# Mutating a minibinder against a pectinesterase inhibitor domain

The target is a pectinesterase inhibitor domain-containing protein from core genistoids: MKTFNSLSLILSLQILLFMFSTPSSHAKTFLPNDETLISFTCSRTPYPNLCVGSLILYPGSDRVDMWGLAEIMLDHILKIKANKALEKIQQLQKAGTGPNQGLDSCASKYNEILTIDIPKASAAFQKKDRKGAQDGANAAADKATSCETGFPNQLTLENTNMHGVAANAAAIIGRLHDRQ

The starting binder has 65 residues: MTKEEKKEKLKEMREFLKELAKDLGLPDGPGDRPYRDEDDVDIYYETFKKRLKEYKEYKKRKKEQ

Modelled complex:
């Protein structure tokens, strides 16, 4: 006489709802060498450790899919690195080293990264134009390389970081196409 | 936040990223460095504390196996 129990039925239903409501396999819980979306995504970029370091600490990066990771790169990480480089450039300009064509060219390139390349990439990405987004990110990477070539050994950390995050963004965007 | 506190928090974040890179064993090459930015401590430290807790729990589970 113990085979019917409405509490047992309610508890069983809640267990079933929990099992069907489990987070998707894209849940962004951090686990090295496992199901972390960031680790998987970054393993296919030119600079995997820079990629992980850029994304893993960014607020909310554990709650997005790979499209969201690309968006974080384009809308936030690229801007952070470009602004940091431009800040360093402006400090050097103000230090009274005098007019410097190489340094002024780098200032122009980083202004273009901030006002042309990143906005182009972000706008294209929002329209699902992955090629346009890659073009903007790659243009930013190229300008960072051009700054290093034209003004060697002065902004190498900043240029390497800018090139790296831009190249990684383009690679992540390329991965999105592979899923379609 | 004082300059000394910011420097110490940044050191913690960098040490975590170095240890994570070692654990992940991802390919590295010239110019591949963990993310580092002193001005980002204010943005990232709360997320870092969450990630560090998750990482420590992961390491504990792996050690028990």

The binder's two helices meet the target around its loop residue Leu57, while the binder's connecting loop lies near target Asn49. Nothing here is measured: all structures and effects on binding are a model's predictions. Each step mutates the incumbent, the best binder so far, which is replaced only when outranked.

## Lysine in place of Arg14, alanine in place of Pro34

What comes of changing the first helix and loop together? The design ranks about the same. Position 14 has no steady target contact either way, and position 34 trades a faint touch on target Asn49 for faint touches on Leu157 and Asn161.

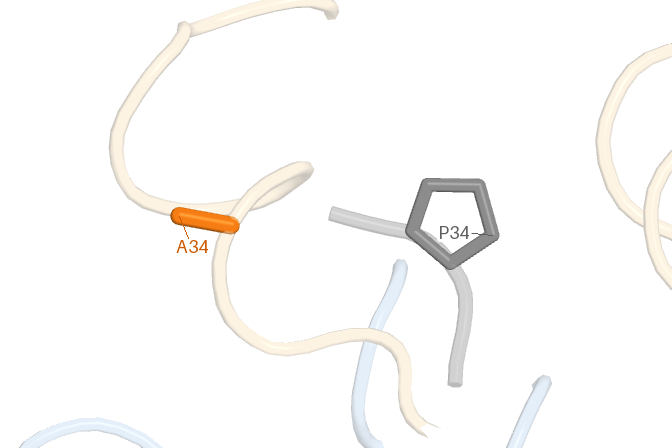
Alanine in place of Pro34, old side chain gray and new orange, with no target residue (otherwise blue) close enough to draw. Dashes in these pictures mark polar contacts in a single prediction; the text counts only contacts that most of the models share.

## Serine in place of Ala21, asparagine in place of Pro30

Do these polar side chains make a difference? The ranking hardly moves. Ser21, in the first helix, gains a hydrogen bond to target Asn49, while loop position 30 stops grazing target Tyr47.

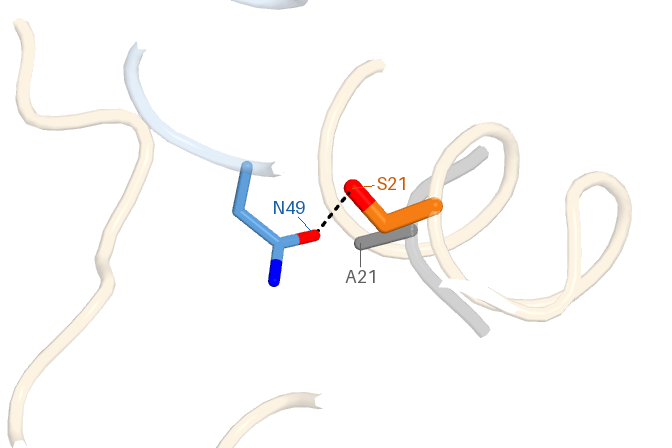
Serine in place of Ala21, with target Asn49.

## Glutamate in place of Leu20, methionine in place of Leu24

What if two first-helix leucines change? The design ranks far lower, with no reliable pose. Leu20 rests against target Phe30 and Ile56, and Leu24 against target Pro32 and Val52. A charge may suit this oily patch poorly, though neither mutation is tested alone.

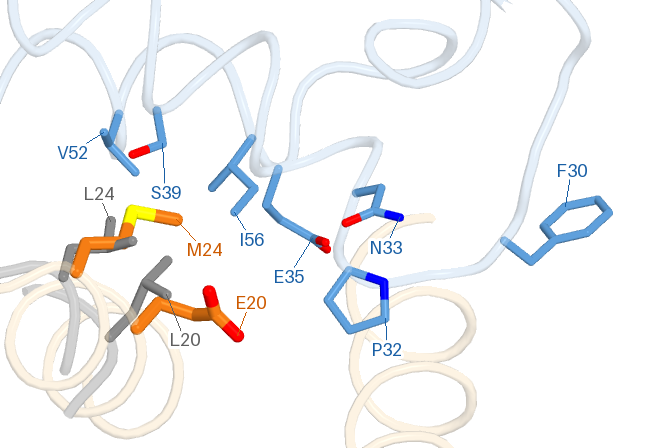
Glutamate in place of Leu20 and methionine in place of Leu24, with target Phe30, Pro32, Val52 and Ile56.

## Alanine in place of Pro34, leucine in place of Ile43

How does the loop alanine fare with a second-helix partner? The pair ranks higher and becomes the incumbent. The pose shifts, and the backbones of Ala34 and Gly31 hydrogen-bond to target Lys81 and Asn49 respectively. Position 43 still only brushes target Pro59. Removing proline may let the loop resettle, but it brought no gain alongside Lys14, so credit stays with the pair.

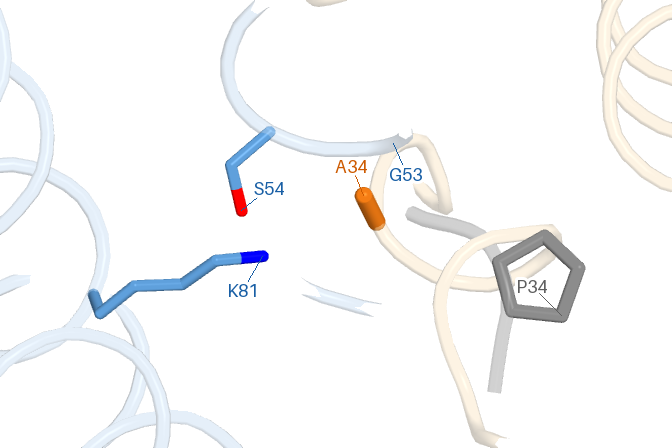
Alanine in place of Pro34, with target Gly53, Ser54 and Lys81.

## Valine in place of Thr47, glutamine in place of Tyr58

What do these second-helix mutations do? They are predicted to weaken binding greatly. Val47 keeps threonine's contacts with target Leu57 and Pro59, but Gln58 loses tyrosine's packing against target Thr29, Phe30 and Leu31. The missing ring is a plausible, unisolated cause.

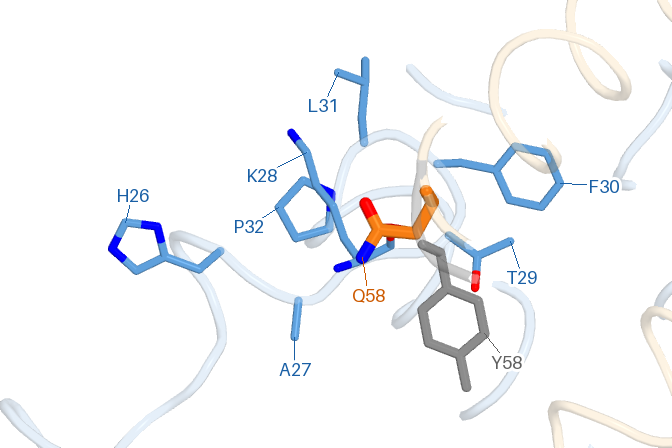
Glutamine in place of Tyr58, with target Thr29, Phe30 and Leu31.

## Leucine in place of Phe16

How does a smaller hydrophobic residue do in the first helix? It ranks far worse, and the binder cannot be placed confidently. Phe16 lies against target Leu57, which suggests that shape matters here as well as oiliness.

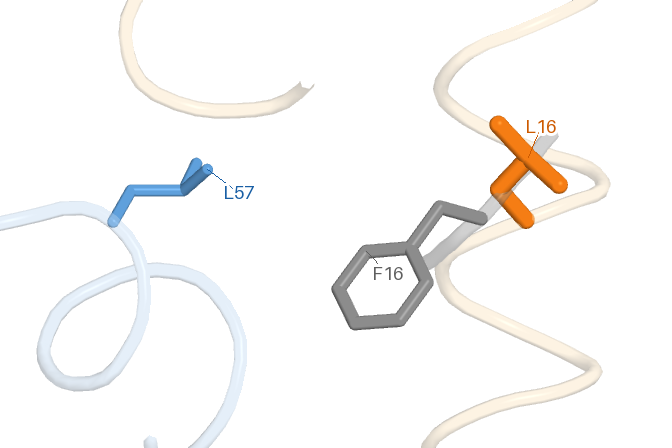
Leucine in place of Phe16, with target Leu57.

## Methionine in place of Leu26, asparagine in place of Asp32

Where does this loop pair rank? It ranks lower. Met26 newly reaches target Ser39, Cys42 and Ser43, and Asn32 settles against target Asn49. However, hydrogen bonds from Gly31 to target Asn49 and from Tyr35 to target Ser54 disappear, perhaps outweighing the added packing.

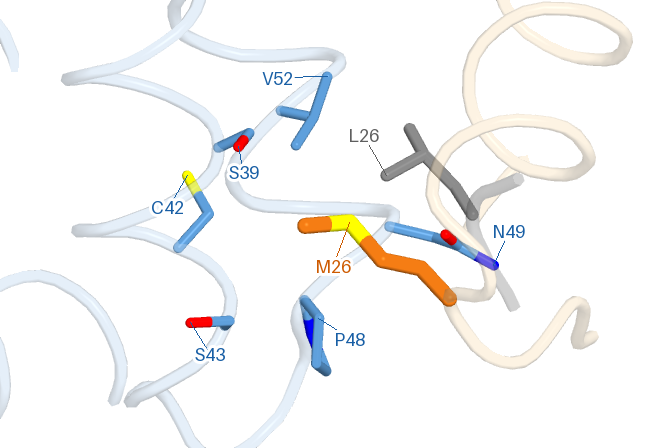
Methionine in place of Leu26, with target Ser39, Cys42, Ser43, Pro48 and Val52.

## Asparagine in place of Tyr44

What happens without this second-helix ring? Predicted binding is essentially unchanged. Tyrosine covers target Leu57, Tyr58 and Pro59. Asparagine keeps only Leu57 but hydrogen-bonds to its backbone, which may compensate.

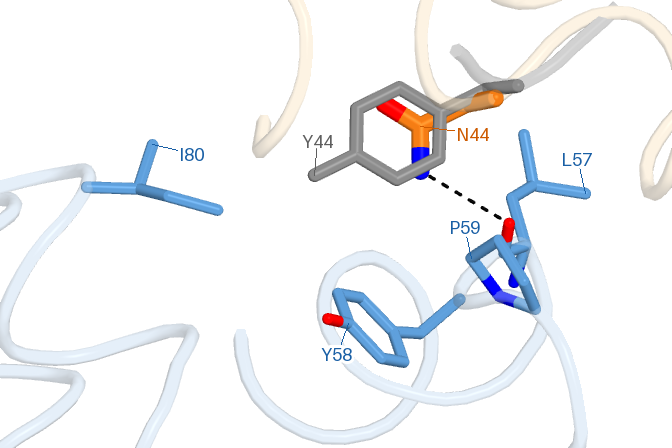
Asparagine in place of Tyr44, with target Leu57, Tyr58 and Pro59.

## Valine in place of Phe16, methionine in place of Tyr44

What if each helix gives up a ring? Predicted binding diminishes sharply, leaving no trustworthy pose. Both original residues touch target Leu57. The earlier single mutations make losing Phe16 the likelier cause.

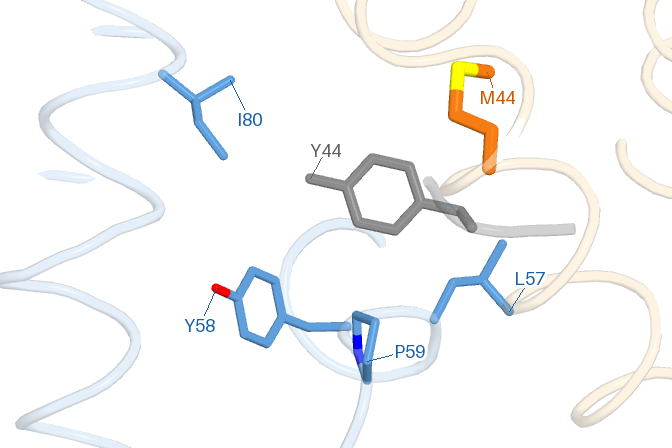
Methionine in place of Tyr44, overlaid on the earlier pose, with target Leu57, Tyr58 and Pro59.

## Methionine in place of Phe48, asparagine in place of Arg51

How does the second helix take this pair? The design ranks far lower and its placement is uncertain. Phe48 contacts target Leu57, while Arg51 forms a salt bridge with target Glu35 and hydrogen bonds to target Ser61 and the Ile56 backbone. Asparagine probably lacks that reach, though either mutation could be responsible.

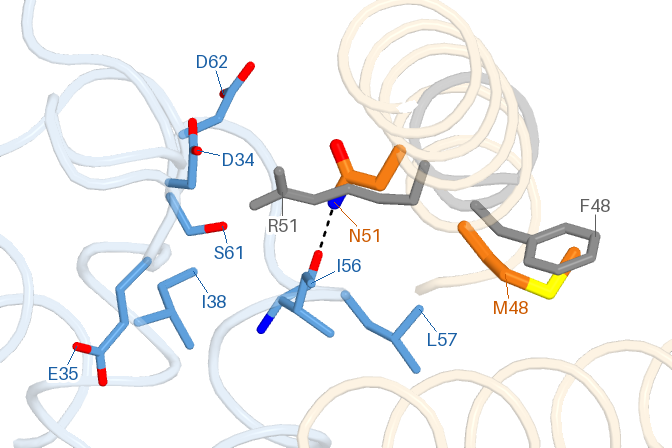
Methionine in place of Phe48 and asparagine in place of Arg51, with target Glu35, Ile56, Leu57 and Ser61.

## Glutamate in place of Arg51, proline in place of Arg61

What follows from replacing two second-helix arginines? Binding is predicted to weaken greatly, and no dependable pose emerges. Glu51 would bring negative charge near target Glu35 and Asp62. Arg61 has no steady target contact, but proline could disrupt its helix.

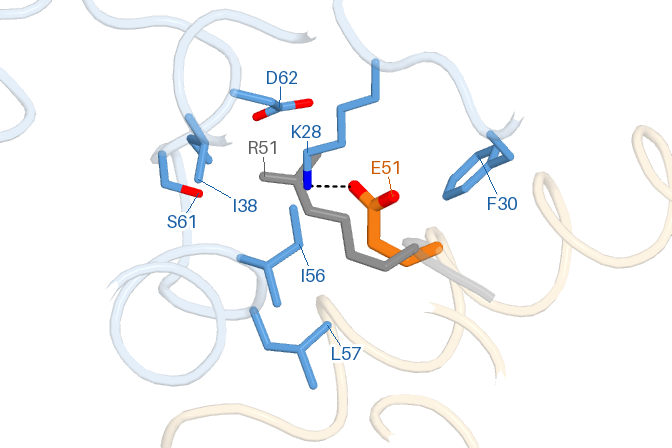
Glutamate in place of Arg51, with target Ile56, Ser61 and Asp62.

## Lysine in place of Arg14, asparagine in place of Asp32

How do two familiar mutations behave together? They rank better, and both enter the incumbent. Lys14 still lacks steady contact. Where Asp32 only grazes target Asn49, Asn32 packs against target Tyr47 and Asn49 and hydrogen-bonds to the target backbone at Asn49 and Leu50. An amide can both donate and accept hydrogen bonds, which may help, but its lower ranking alongside Met26 suggests that context matters.

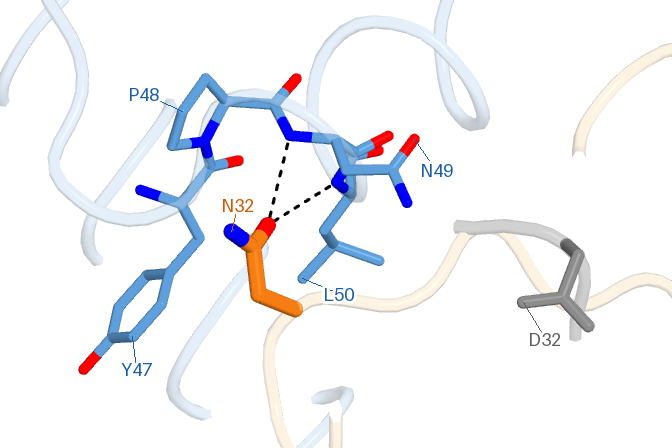
Asparagine in place of Asp32, with target Tyr47, Pro48, Asn49 and Leu50.

## Histidine in place of Arg51, tryptophan in place of Tyr58

What do new rings bring to the second helix? The design ranks far worse, without a reliable pose. Arg51 forms salt bridges with target Asp34 and Glu35, which the shorter, mostly neutral histidine is unlikely to keep. Tryptophan may also fit poorly where tyrosine meets target Phe30 and Leu31.

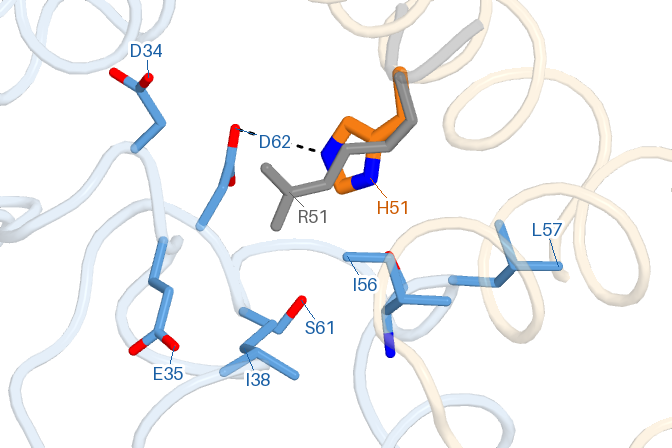
Histidine in place of Arg51, with target Asp34, Glu35, Ile56 and Ser61.

## Valine in place of Arg33

How does the loop respond to a branched hydrophobic residue? The design ranks far lower. Arginine only skims the target, whereas valine packs against target Leu157 and Asn161. Yet Asp28 and the Asn32 backbone lose hydrogen bonds to target Asn49, so the new packing may pull the loop out of position.

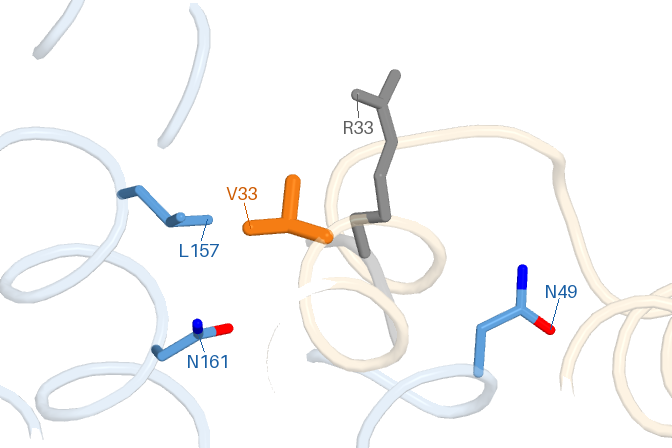
Valine in place of Arg33, with target Asn49, Leu157 and Asn161.

## Tryptophan in place of Phe16, methionine in place of Phe48

What if one phenylalanine grows and the other turns flexible? The pair is predicted to diminish binding severely, and the pose becomes uncertain. Both phenylalanines press on target Leu57, suggesting a close fit, but their effects cannot be separated here.

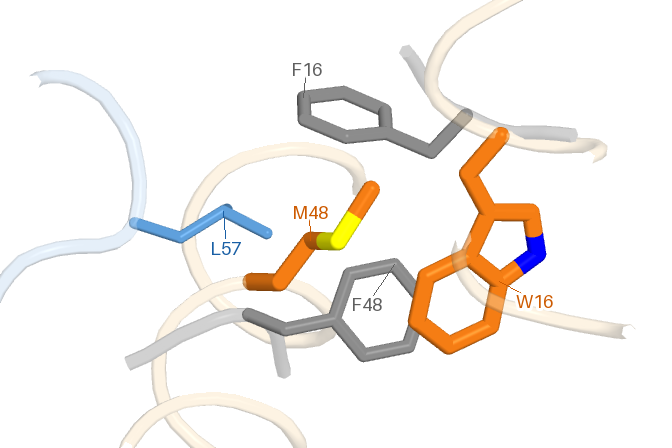
Tryptophan in place of Phe16 and methionine in place of Phe48, overlaid on the earlier pose, with target Leu57.

## Leucine in place of Arg36

What does a hydrophobic residue do at this loop position? It is predicted to boost binding and joins the incumbent. Arginine's hydrogen bond to the backbone of target Gly53 gives way to a light touch on target Leu57, and binder Leu17 regains packing against that glycine. These small changes do not clearly explain the gain.

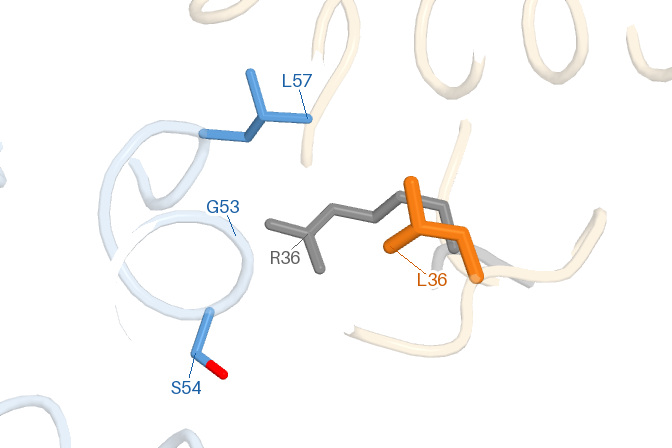
Leucine in place of Arg36, with target Gly53, Ser54 and Leu57.

## Alanine in place of Leu36

And if that side chain is shortened? The design ranks lower, so leucine stays. Alanine has no steady target contact, Leu17 and Ala34 come off target Gly53, and the Arg33 backbone loses its hydrogen bond to target Asn161. Leucine's nonpolar bulk may help seat the loop.

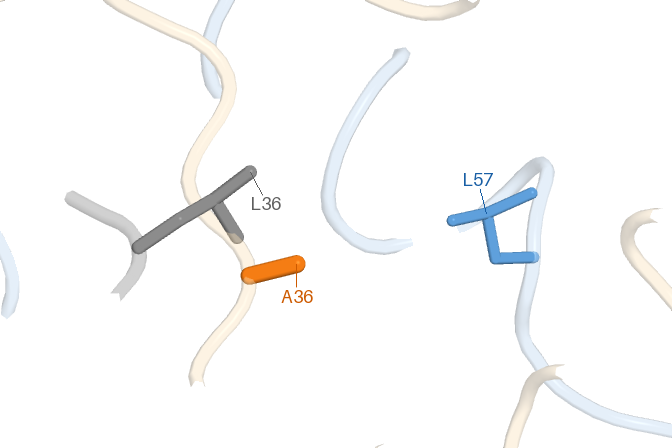
Alanine in place of Leu36, with target Leu57.

## The resulting design and what the target wants

The best design ranks far higher than the start and carries Lys14, Asn32, Ala34, Leu36 and Leu43: MTKEEKKEKLKEMKEFLKELAKDLGLPDGPGNRAYLDEDDVDLYYETFKKRLKEYKEYKKRKKEQ

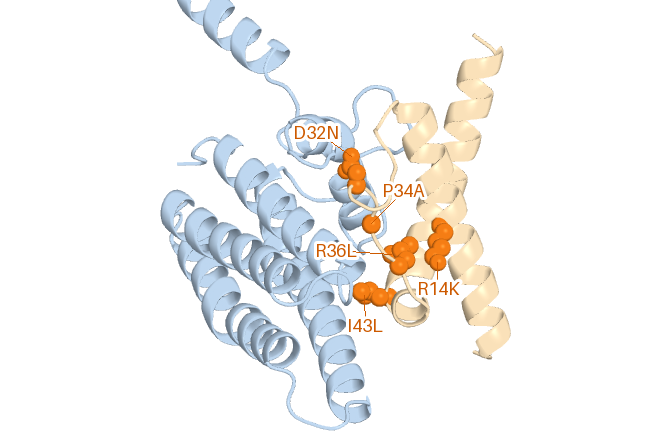
The final complex, with the target pale blue, the binder pale orange and the mutated side chains as orange spheres.

The predictions favor a hydrophobic cradle around target Leu57, with phenylalanines at binder positions 16 and 48, joined by Met13, Leu17 and Thr47. Position 44 accepts either tyrosine or asparagine. They also favor a long, positive Arg51 near target Ile56, Ser61 and the surrounding acids, and keeping binder Tyr58, although the evidence at 48, 51 and 58 comes only from paired mutations.

In the binder's loop, the favored arrangement has Asp28 and Asn32 hydrogen-bonded to target Asn49, a small Ala34, a bulky nonpolar Leu36, and Asp37 and Asp40 paired with target Lys84.

The predictions argue against resizing Phe16, replacing Arg51, changing Leu20 and Leu24 together to glutamate and methionine, or adding loop packing at the expense of hydrogen bonds to target Asn49.